# A minibinder against a LytTr domain

The starting design was an 89-residue minibinder set against a LytTr DNA-binding domain-containing protein from Spirosomataceae. The structures and outcomes described here were all computed, with no binding measured at the bench.

Target sequence: MIQDRRVIHIGARTEVIAQDIILMQAEINYTLLTLTSGPQIVVAYHLGKLQERLLDHQTFIRPNRNTIINLNFVTNYDEECISINDRKIQISRRRKETISLNIENFNKTKAQYLKFEKNKVN

Starting design: MVKLLSEEEEKELRKLFRKAIKKIEKILKEFGLDPDADLVISYDKKKKKFKLKFENEEPPFKKKHGKAKAKDKNVEIEIDEDGVSFKFL

This is the structural model for those sequences.
């Protein structure tokens, strides 16, 4: 897991650490957050506003209009969908090339991160 | 270990939040609160209550002296020092 200790303000004086966000799903003008621990919560920011606060196309990706995913939790993927355990998220047709590139870049960064941690222990 | 709700469980939760949000927005409007700004909602499954968190914790609630009540026959609202909670009856 690539560490991401950014503090994200989600409203009502409530903050979360970016690495604790698994996925975010649009619910009209609200967003449903799924976190690594605790209950799911709904915030009064739409998905696009939260995306702006993340300012990150390497760890968080938006495979379709309704979902942002943290790549740290992805268990499987192909050209059509991304999986977090049994949950499948469709990749919109227009985003397939961009999402594929984002996942490839994430994998390169993760590989470099793992090499750094290995050398650090030596 | 990451545990996600099943697809069925999430569908039911989103449905419940949709219903709750509509009621909450109506109630906030009656108390002159902006439902669009900086609202965070969570659901306590054991108590079957929604808890609401606002940017401003203090002023309107104290001026109203105790519980605010909704006149919808299927809903109970409680406003106190800890915040606002909301329950379907």
């Amino acid at each position: 897991m690539i560490q991401d200790r950014r503090v994200i303000h989600i409203g009502a004086r409530t903050e979360v650490i970016a690495q604790d966000i698994i996925l975010m799903q649009a619910e009209i003008n609200y967003t449903l957050l799924t976190l690594t621990s605790g209950p799911q919560i709904v915030v009064a920011y739409h998905l696009g506003k939260l995306q702006e606060r993340l300012l990150d196309h390497q760890t968080f990706i938006r495979p379709n209009r309704n979902t942002i995913i943290n790549l740290n939790f992805v268990t499987n993927y192909d050209e059509e969908c991304i999986s977090i355990n049994d949950r499948k998220i469709q990749i919109s047709r227009r985003r397939k090339e961009t999402i594929s590139l984002n996942i490839e870049n994430f994998n390169k960064t993760k590989a470099q991160y793992l090499k750094f941690e290995k050398n650090k222990v030596n | 270990m990451v545990k996600l709700l099943s697809e069925e469980e999430e569908k039911e939760l989103r449905k419940l939040f949709r219903k709750a949000i509509k009621k909450i927005e109506k109630i906030l409007k009656e108390f002159g609160l902006d439902p669009d700004a900086d609202l965070v909602i969570s659901y306590d499954k054991k108590k079957k209550k929604f808890k609401l968190k606002f940017e401003n914790e203090e002023p309107p609630f104290k001026k109203k002296h105790g519980k605010a009540k909704a006149k919808d026959k299927n809903v109970e609202i409680e406003i106190d020092e800890d915040g606002v909670s909301f329950k379907f009856l």

The binder's first strand paired with the target's backbone at Val42 and Ala44. Its first helix lay across target Tyr30, Leu32 and Val42, with salt bridges to target Glu27 and Arg87. Its N-terminal loop reached target Ile22, Phe73 and Ile84, while its second strand met target residues 12 to 14. All swaps were made in the binder, each time on the running best.

Design 1. Val2Glu/Val40Ala/Lys53Thr was strongly disfavored by the calculation, which found no reliable placement. Val2 had rested against target Ile22 and Phe73, Val40 against target Ala12, Ile41 and Val43, and Lys53 had hydrogen-bonded to target Thr14. Charge on a nonpolar patch and shorter side chains could each have contributed.

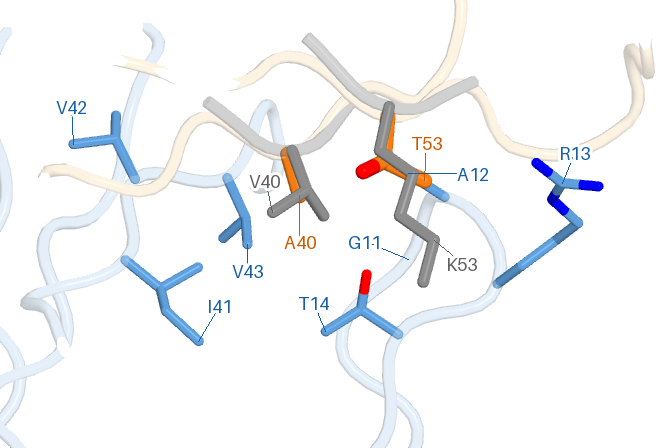
Val40Ala and Lys53Thr near target Ala12, Thr14 and Val43, with old side chains gray, new ones orange and target residues blue. The close-ups each come from a single predicted structure, whose polar contacts are dashed; the description keeps to bonds found in a majority of the models.

Design 2. With Leu4Val/Ile41Lys, predicted binding was much weaker and the pose uncertain. Leu4 had covered target Ile22 and Ile84, which valine may reach less well. Binder Ile41 had paired with target Val42 through backbone atoms, which lysine retains, so any harm there presumably came from the charged side chain.

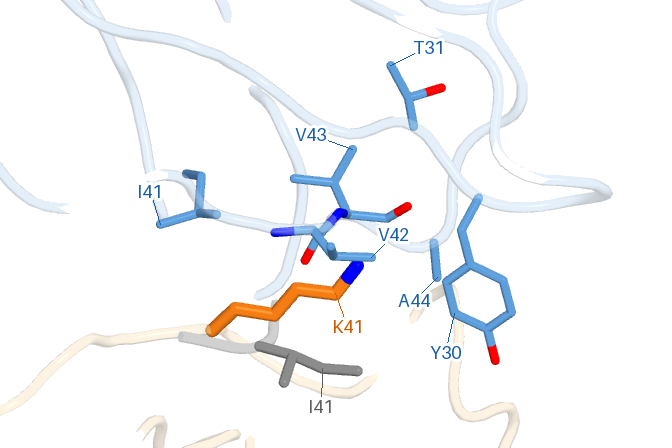
Ile41Lys, laid onto the earlier design's pose, near target Tyr30 and Val42.

Design 3. Leu5Gln/Val40Ile/Lys53Glu weakened predicted binding and left no dependable pose. Leu5 had bonded to target Arg87 through its backbone. The other swaps added bulk beside target Val43 and reversed a charge beside target Thr14, but their effects could not be separated.

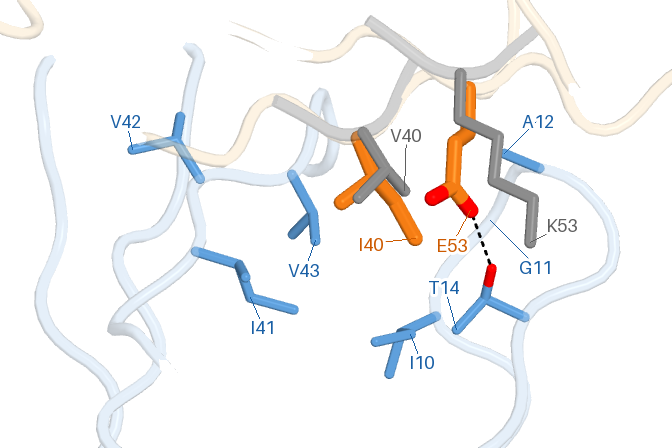
Val40Ile and Lys53Glu near target Ala12, Thr14, Ile41 and Val43.

Design 4. Leu39Phe/Ile41Leu was favored by the calculation and became the running best. Both positions kept their backbone hydrogen bonds, and Phe39 added packing against target Tyr30 and Ala44. An aromatic ring beside the tyrosine offered a plausible explanation, although neither swap was tested alone.

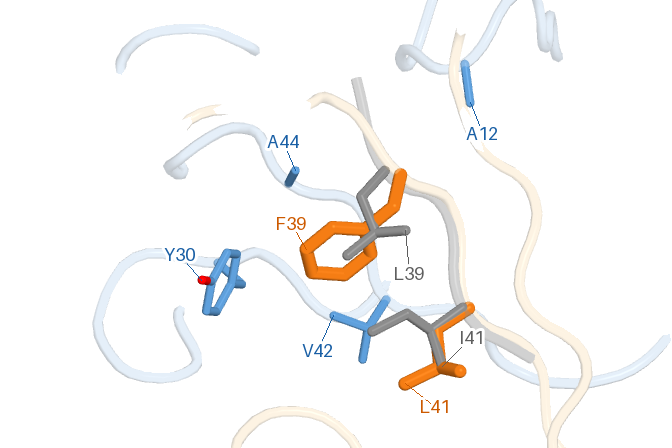
Leu39Phe and Ile41Leu with target Tyr30, Val42 and Ala44.

Design 5. For Met1Ala/Leu4Ala/Glu55Gln, predicted binding was weaker. Position 1 had no lasting contact in either form. Ala4 gave up target Ile22 and Ile84, and neighboring Leu5 lost its bond to target Arg87, suggesting a loosened loop. Gln55 only brushed target Ala12, where glutamate had rested while also bonding to target Arg13.

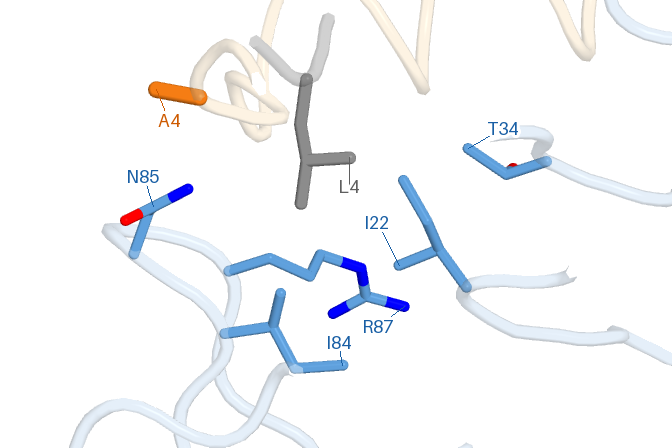
Leu4Ala near target Ile22, Ile84, Asn85 and Arg87.

Design 6. The calculation disfavored Leu4Asp/Glu10Gln. Asp4, poorly suited to a nonpolar patch, made no lasting contact, and the loop lost its backbone bonds to target Asn85 and Arg87. Gln10 still hydrogen-bonded to target Arg87, but lacked glutamate's salt bridge and its bond to target Gln25.

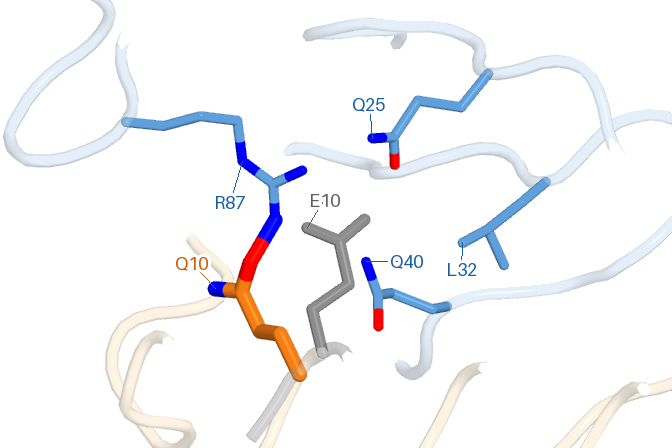
Glu10Gln near target Gln25 and Arg87.

Design 7. Arg18Lys/Val40Ile gave weaker predicted binding. Lysine kept the positive charge but not the salt bridge to target Glu27, perhaps for want of arginine's reach. Ile40 touched more of the target, adding Ile10, Gly11 and Thr14, while binder Lys53 lost target Ala12. Broader contact did not rescue the pair.

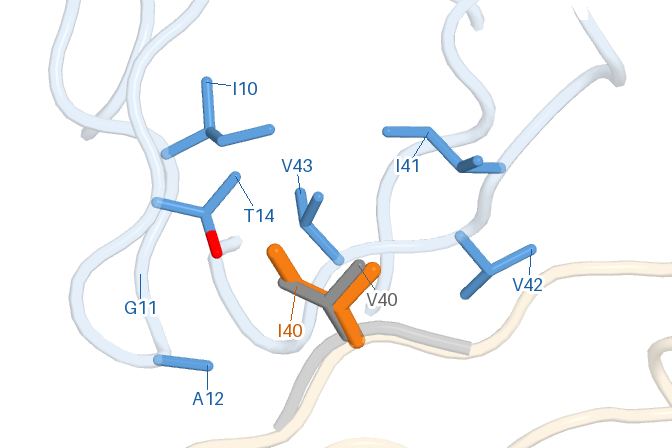
Val40Ile among target Ile10, Gly11, Thr14, Ile41 and Val43.

Design 8. Leu4His/Arg18Lys/Ile21Tyr was heavily disfavored by the calculation, and its placement was unresolved. Besides repeating the lysine swap, it put a polar ring where leucine had met target Ile22 and Ile84, and a bulky one where Ile21 had met target Tyr30. Either might have fitted poorly.

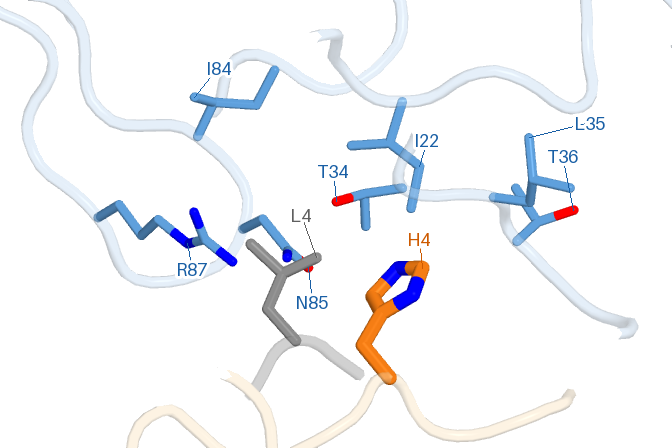
Leu4His near target Ile22 and Ile84.

Design 9. Phe17Ile/Glu55Gln left predicted binding about the same, and the running best stood. Ile17 kept target Val42 but gave up target Leu32 and Ile41, while Gln55 hydrogen-bonded to the backbone of target Ala12. The tolerance of Gln55 here pointed toward the loop swaps as the likelier problem in design 5.

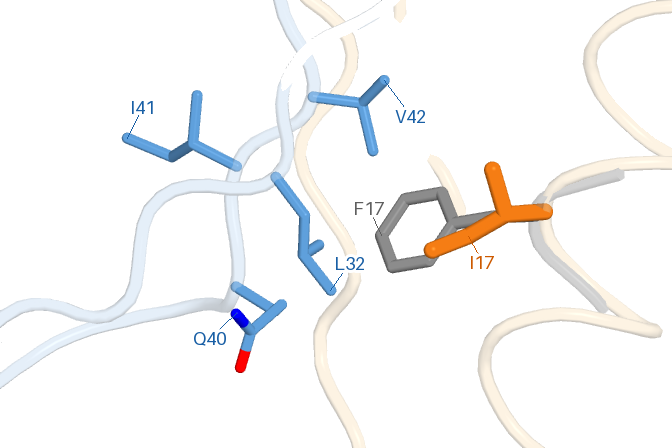
Phe17Ile near target Leu32, Ile41 and Val42.

Design 10. Under Leu4Arg/Glu7Lys/Ile21Leu, predicted binding became far weaker, with no trustworthy pose. Arg4 brought positive charge to a nonpolar site near target Arg87, a plausible mismatch. Glu7 had made no lasting contact, and Leu21 changed the branching of the side chain that had met target Tyr30.

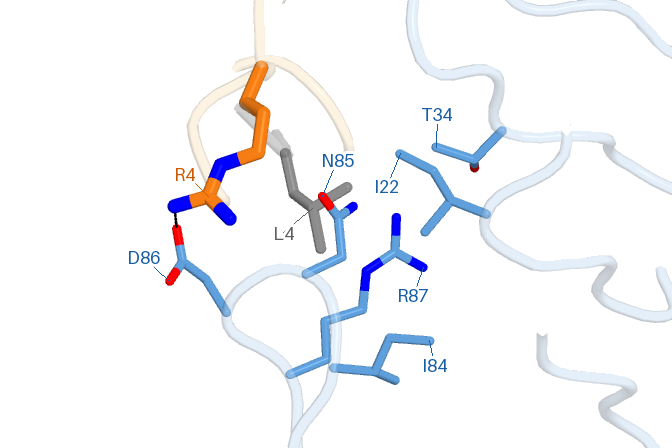
Leu4Arg near target Ile22, Ile84 and Arg87.

Design 11. Leu4Gly/Asp38Asn/Val40Gln was sharply disfavored by the calculation, which could not settle the complex. Glycine removed the loop's leucine side chain, asparagine neutralized the hydrogen-bond partner of target Tyr45, and glutamine put a polar group beside target Ile41 and Val43. Any of these could have mattered.

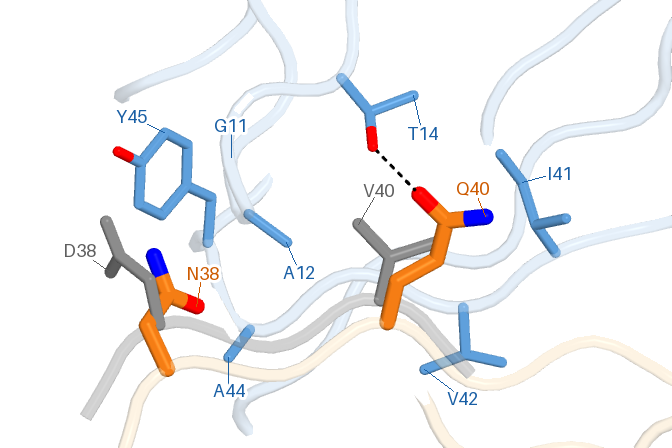
Val40Gln and Asp38Asn near target Ala12, Ile41 and Tyr45.

Design 12. Predicted binding was weaker with Ile21Met/Asp38Ala. Met21 still lay against target Tyr30 and Ala38 against target Tyr45, but aspartate's hydrogen bond to the latter was gone, as was the contact of binder Lys53 with target Ala12. The missing bond was a plausible, though not isolated, cause.

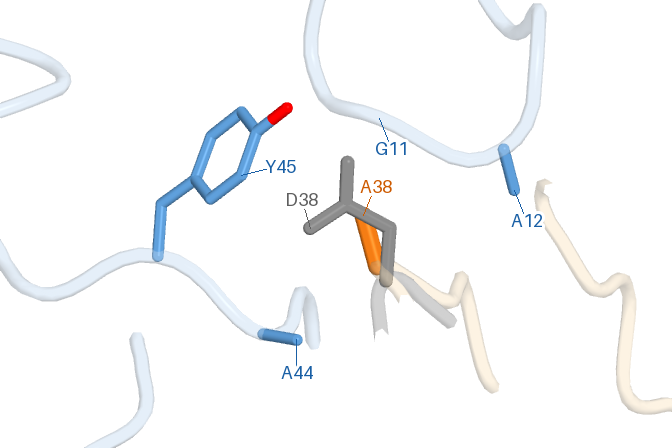
Asp38Ala near target Ala44 and Tyr45.

Design 13. Arg14Ala/Asp38Glu/Phe39His made predicted binding much weaker and the pose doubtful. Alanine could supply neither arginine's salt bridge to target Glu27 nor its bond to the backbone of target Ala26. Glu38 lengthened the acid beside target Tyr45, and His39 offered target Tyr30 a more polar ring.

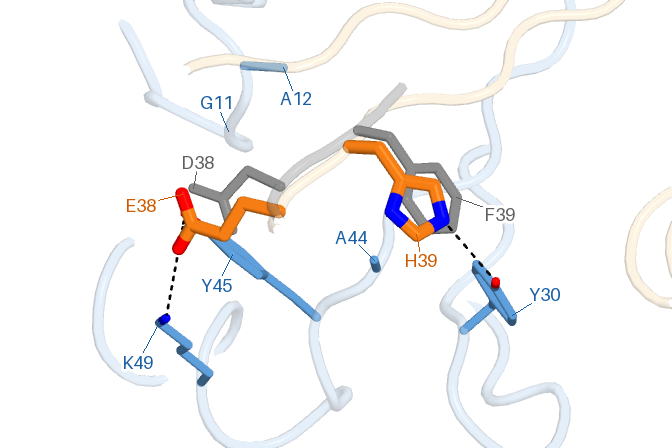
Phe39His and Asp38Glu near target Tyr30, Ala44 and Tyr45.

Design 14. Glu10Trp/Ile21Val/Glu55Tyr was disfavored by the calculation, and no clear pose emerged. Tryptophan removed the carboxylate that had linked target Gln25 and Arg87. Valine offered target Tyr30 less surface, and tyrosine added bulk beside target Ala12, so the cause remained open.

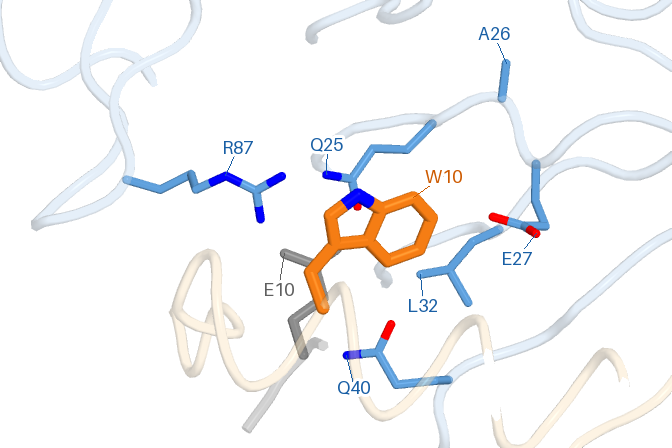
Glu10Trp near target Gln25, Leu32 and Arg87.

Design 15. With Glu10Gln/Leu41Arg, predicted binding was far weaker and the binder could not be placed reliably. Gln10 again ruled out the salt bridge to target Arg87. Arg41 echoed the lysine of design 2, suggesting that positive charge suited the strand opposite target Val42 poorly.

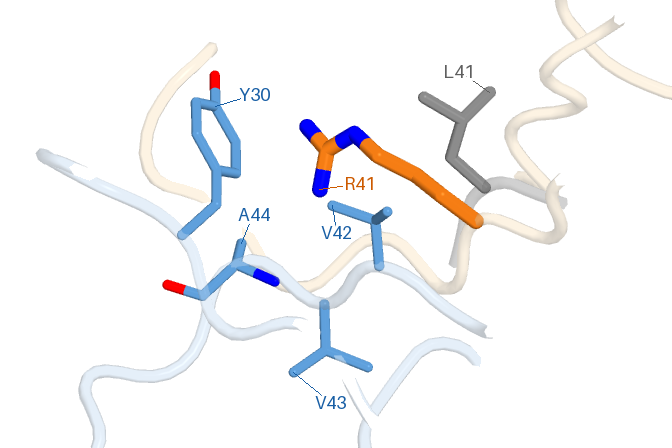
Leu41Arg near target Tyr30 and Val42.

Design 16. The calculation strongly disfavored Leu13Lys/Phe17Asn/Ser42Asn and gave no firm placement. Leu13 had lain against target Gln40, Phe17 against target Leu32, Ile41 and Val42, and Ser42 against target Ile41. Since isoleucine had been tolerated at position 17, lost nonpolar character seemed a likelier fault than the lost ring.

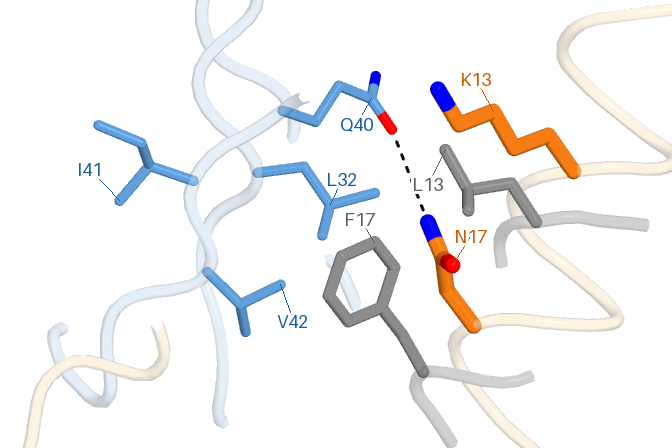
Phe17Asn and Leu13Lys near target Leu32, Gln40 and Val42.

Design 17. Glu25Lys/Pro59Asp/Val84Asn gave much stronger predicted binding and became the running best. Lys25 only grazed target Tyr30, to which glutamate had hydrogen-bonded, and binder positions 59 and 84 had no lasting contact before or after. Elsewhere, binder Glu55 gained a salt bridge to target Arg13, although binder Lys73 also came near that like charge. The swapped residues' own contacts did not explain the gain.

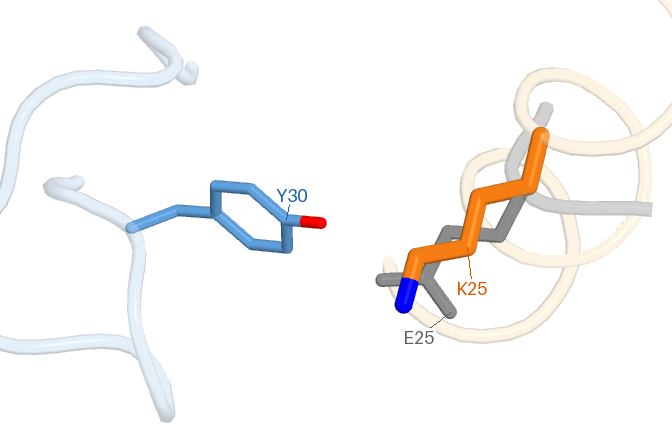
Glu25Lys beside target Tyr30.

Design 18. Phe31His/Ala37Gly/Ser42Ala was favored by the calculation and was carried forward. Position 31 stayed clear of the target, and position 37 still only skimmed target Ala44. Ala42 met target Pro39 where serine had met target Ile41. Phe17 and Phe39 broadened their packing and Lys73 no longer crowded target Arg13, although Val40 lost target Ala12. The interface may have settled better, but no single swap could be credited.

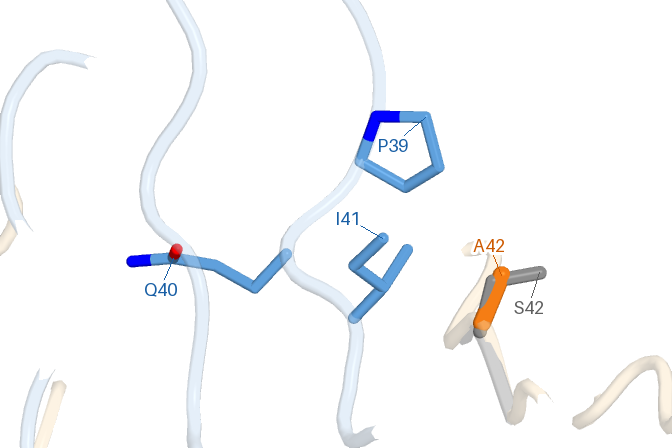
Ser42Ala near target Pro39, Gln40 and Ile41.

Design 19. For Ile27Leu/Asn74Phe, predicted binding was essentially unchanged, and the running best was kept. Position 27 made no lasting contact. Phe74 lay against target Ala12 and Arg13, where asparagine had only grazed the arginine, but lost contacts at binder Leu4, Phe17 and Ala42 may have offset this.

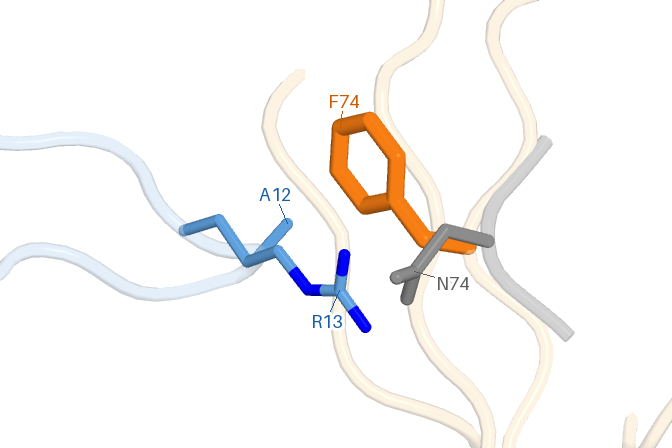
Asn74Phe beside target Ala12 and Arg13.

Design 18 was the best overall, with a confidently modelled interface and much stronger predicted binding than the start. It carried Glu25Lys/Phe31His/Ala37Gly/Leu39Phe/Ile41Leu/Ser42Ala/Pro59Asp/Val84Asn. In its final model, Lys25 did hydrogen-bond to target Tyr30, and binder Tyr43 extended the strand pairing to target Gln40.

Final design: MVKLLSEEEEKELRKLFRKAIKKIKKILKEHGLDPDGDFVLAYDKKKKKFKLKFENEEDPFKKKHGKAKAKDKNVEIEIDEDGNSFKFL

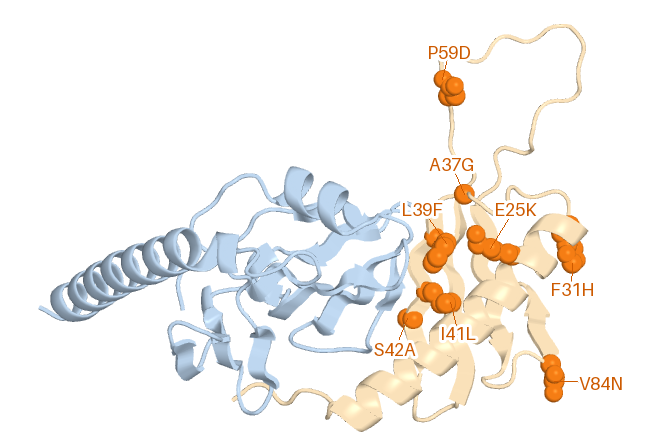
The final complex, with the target pale blue, the binder pale orange and the side chains that differ from the start as orange spheres.

Because every design combined swaps, the preferences at single positions remained inferences. The predictions favored a binder strand paired with target residues 40 to 44, carrying phenylalanine at 39 beside target Tyr30, valine at 40 against target Val43, and leucine at 41. Around it they favored nonpolar side chains: Val2 and Leu4 on the target's Ile22, Phe73 and Ile84 patch, Leu13 on target Gln40, phenylalanine or isoleucine at 17 on target Val42, and Ile21 on target Tyr30.

The favored polar partners were binder Glu10 for target Gln25 and Arg87, Arg14 and Arg18 for target Glu27, and Asp38 for target Tyr45. Binder Glu55 paired with target Arg13 in the best design, though glutamine had been tolerated earlier. The predictions argued against shrinking Leu4 or making it polar, placing positive charge at 41, making 13 or 17 polar, and disturbing the salt bridges of the first helix. Even conservative swaps at 21, 38 and 40 appeared only in disfavored designs.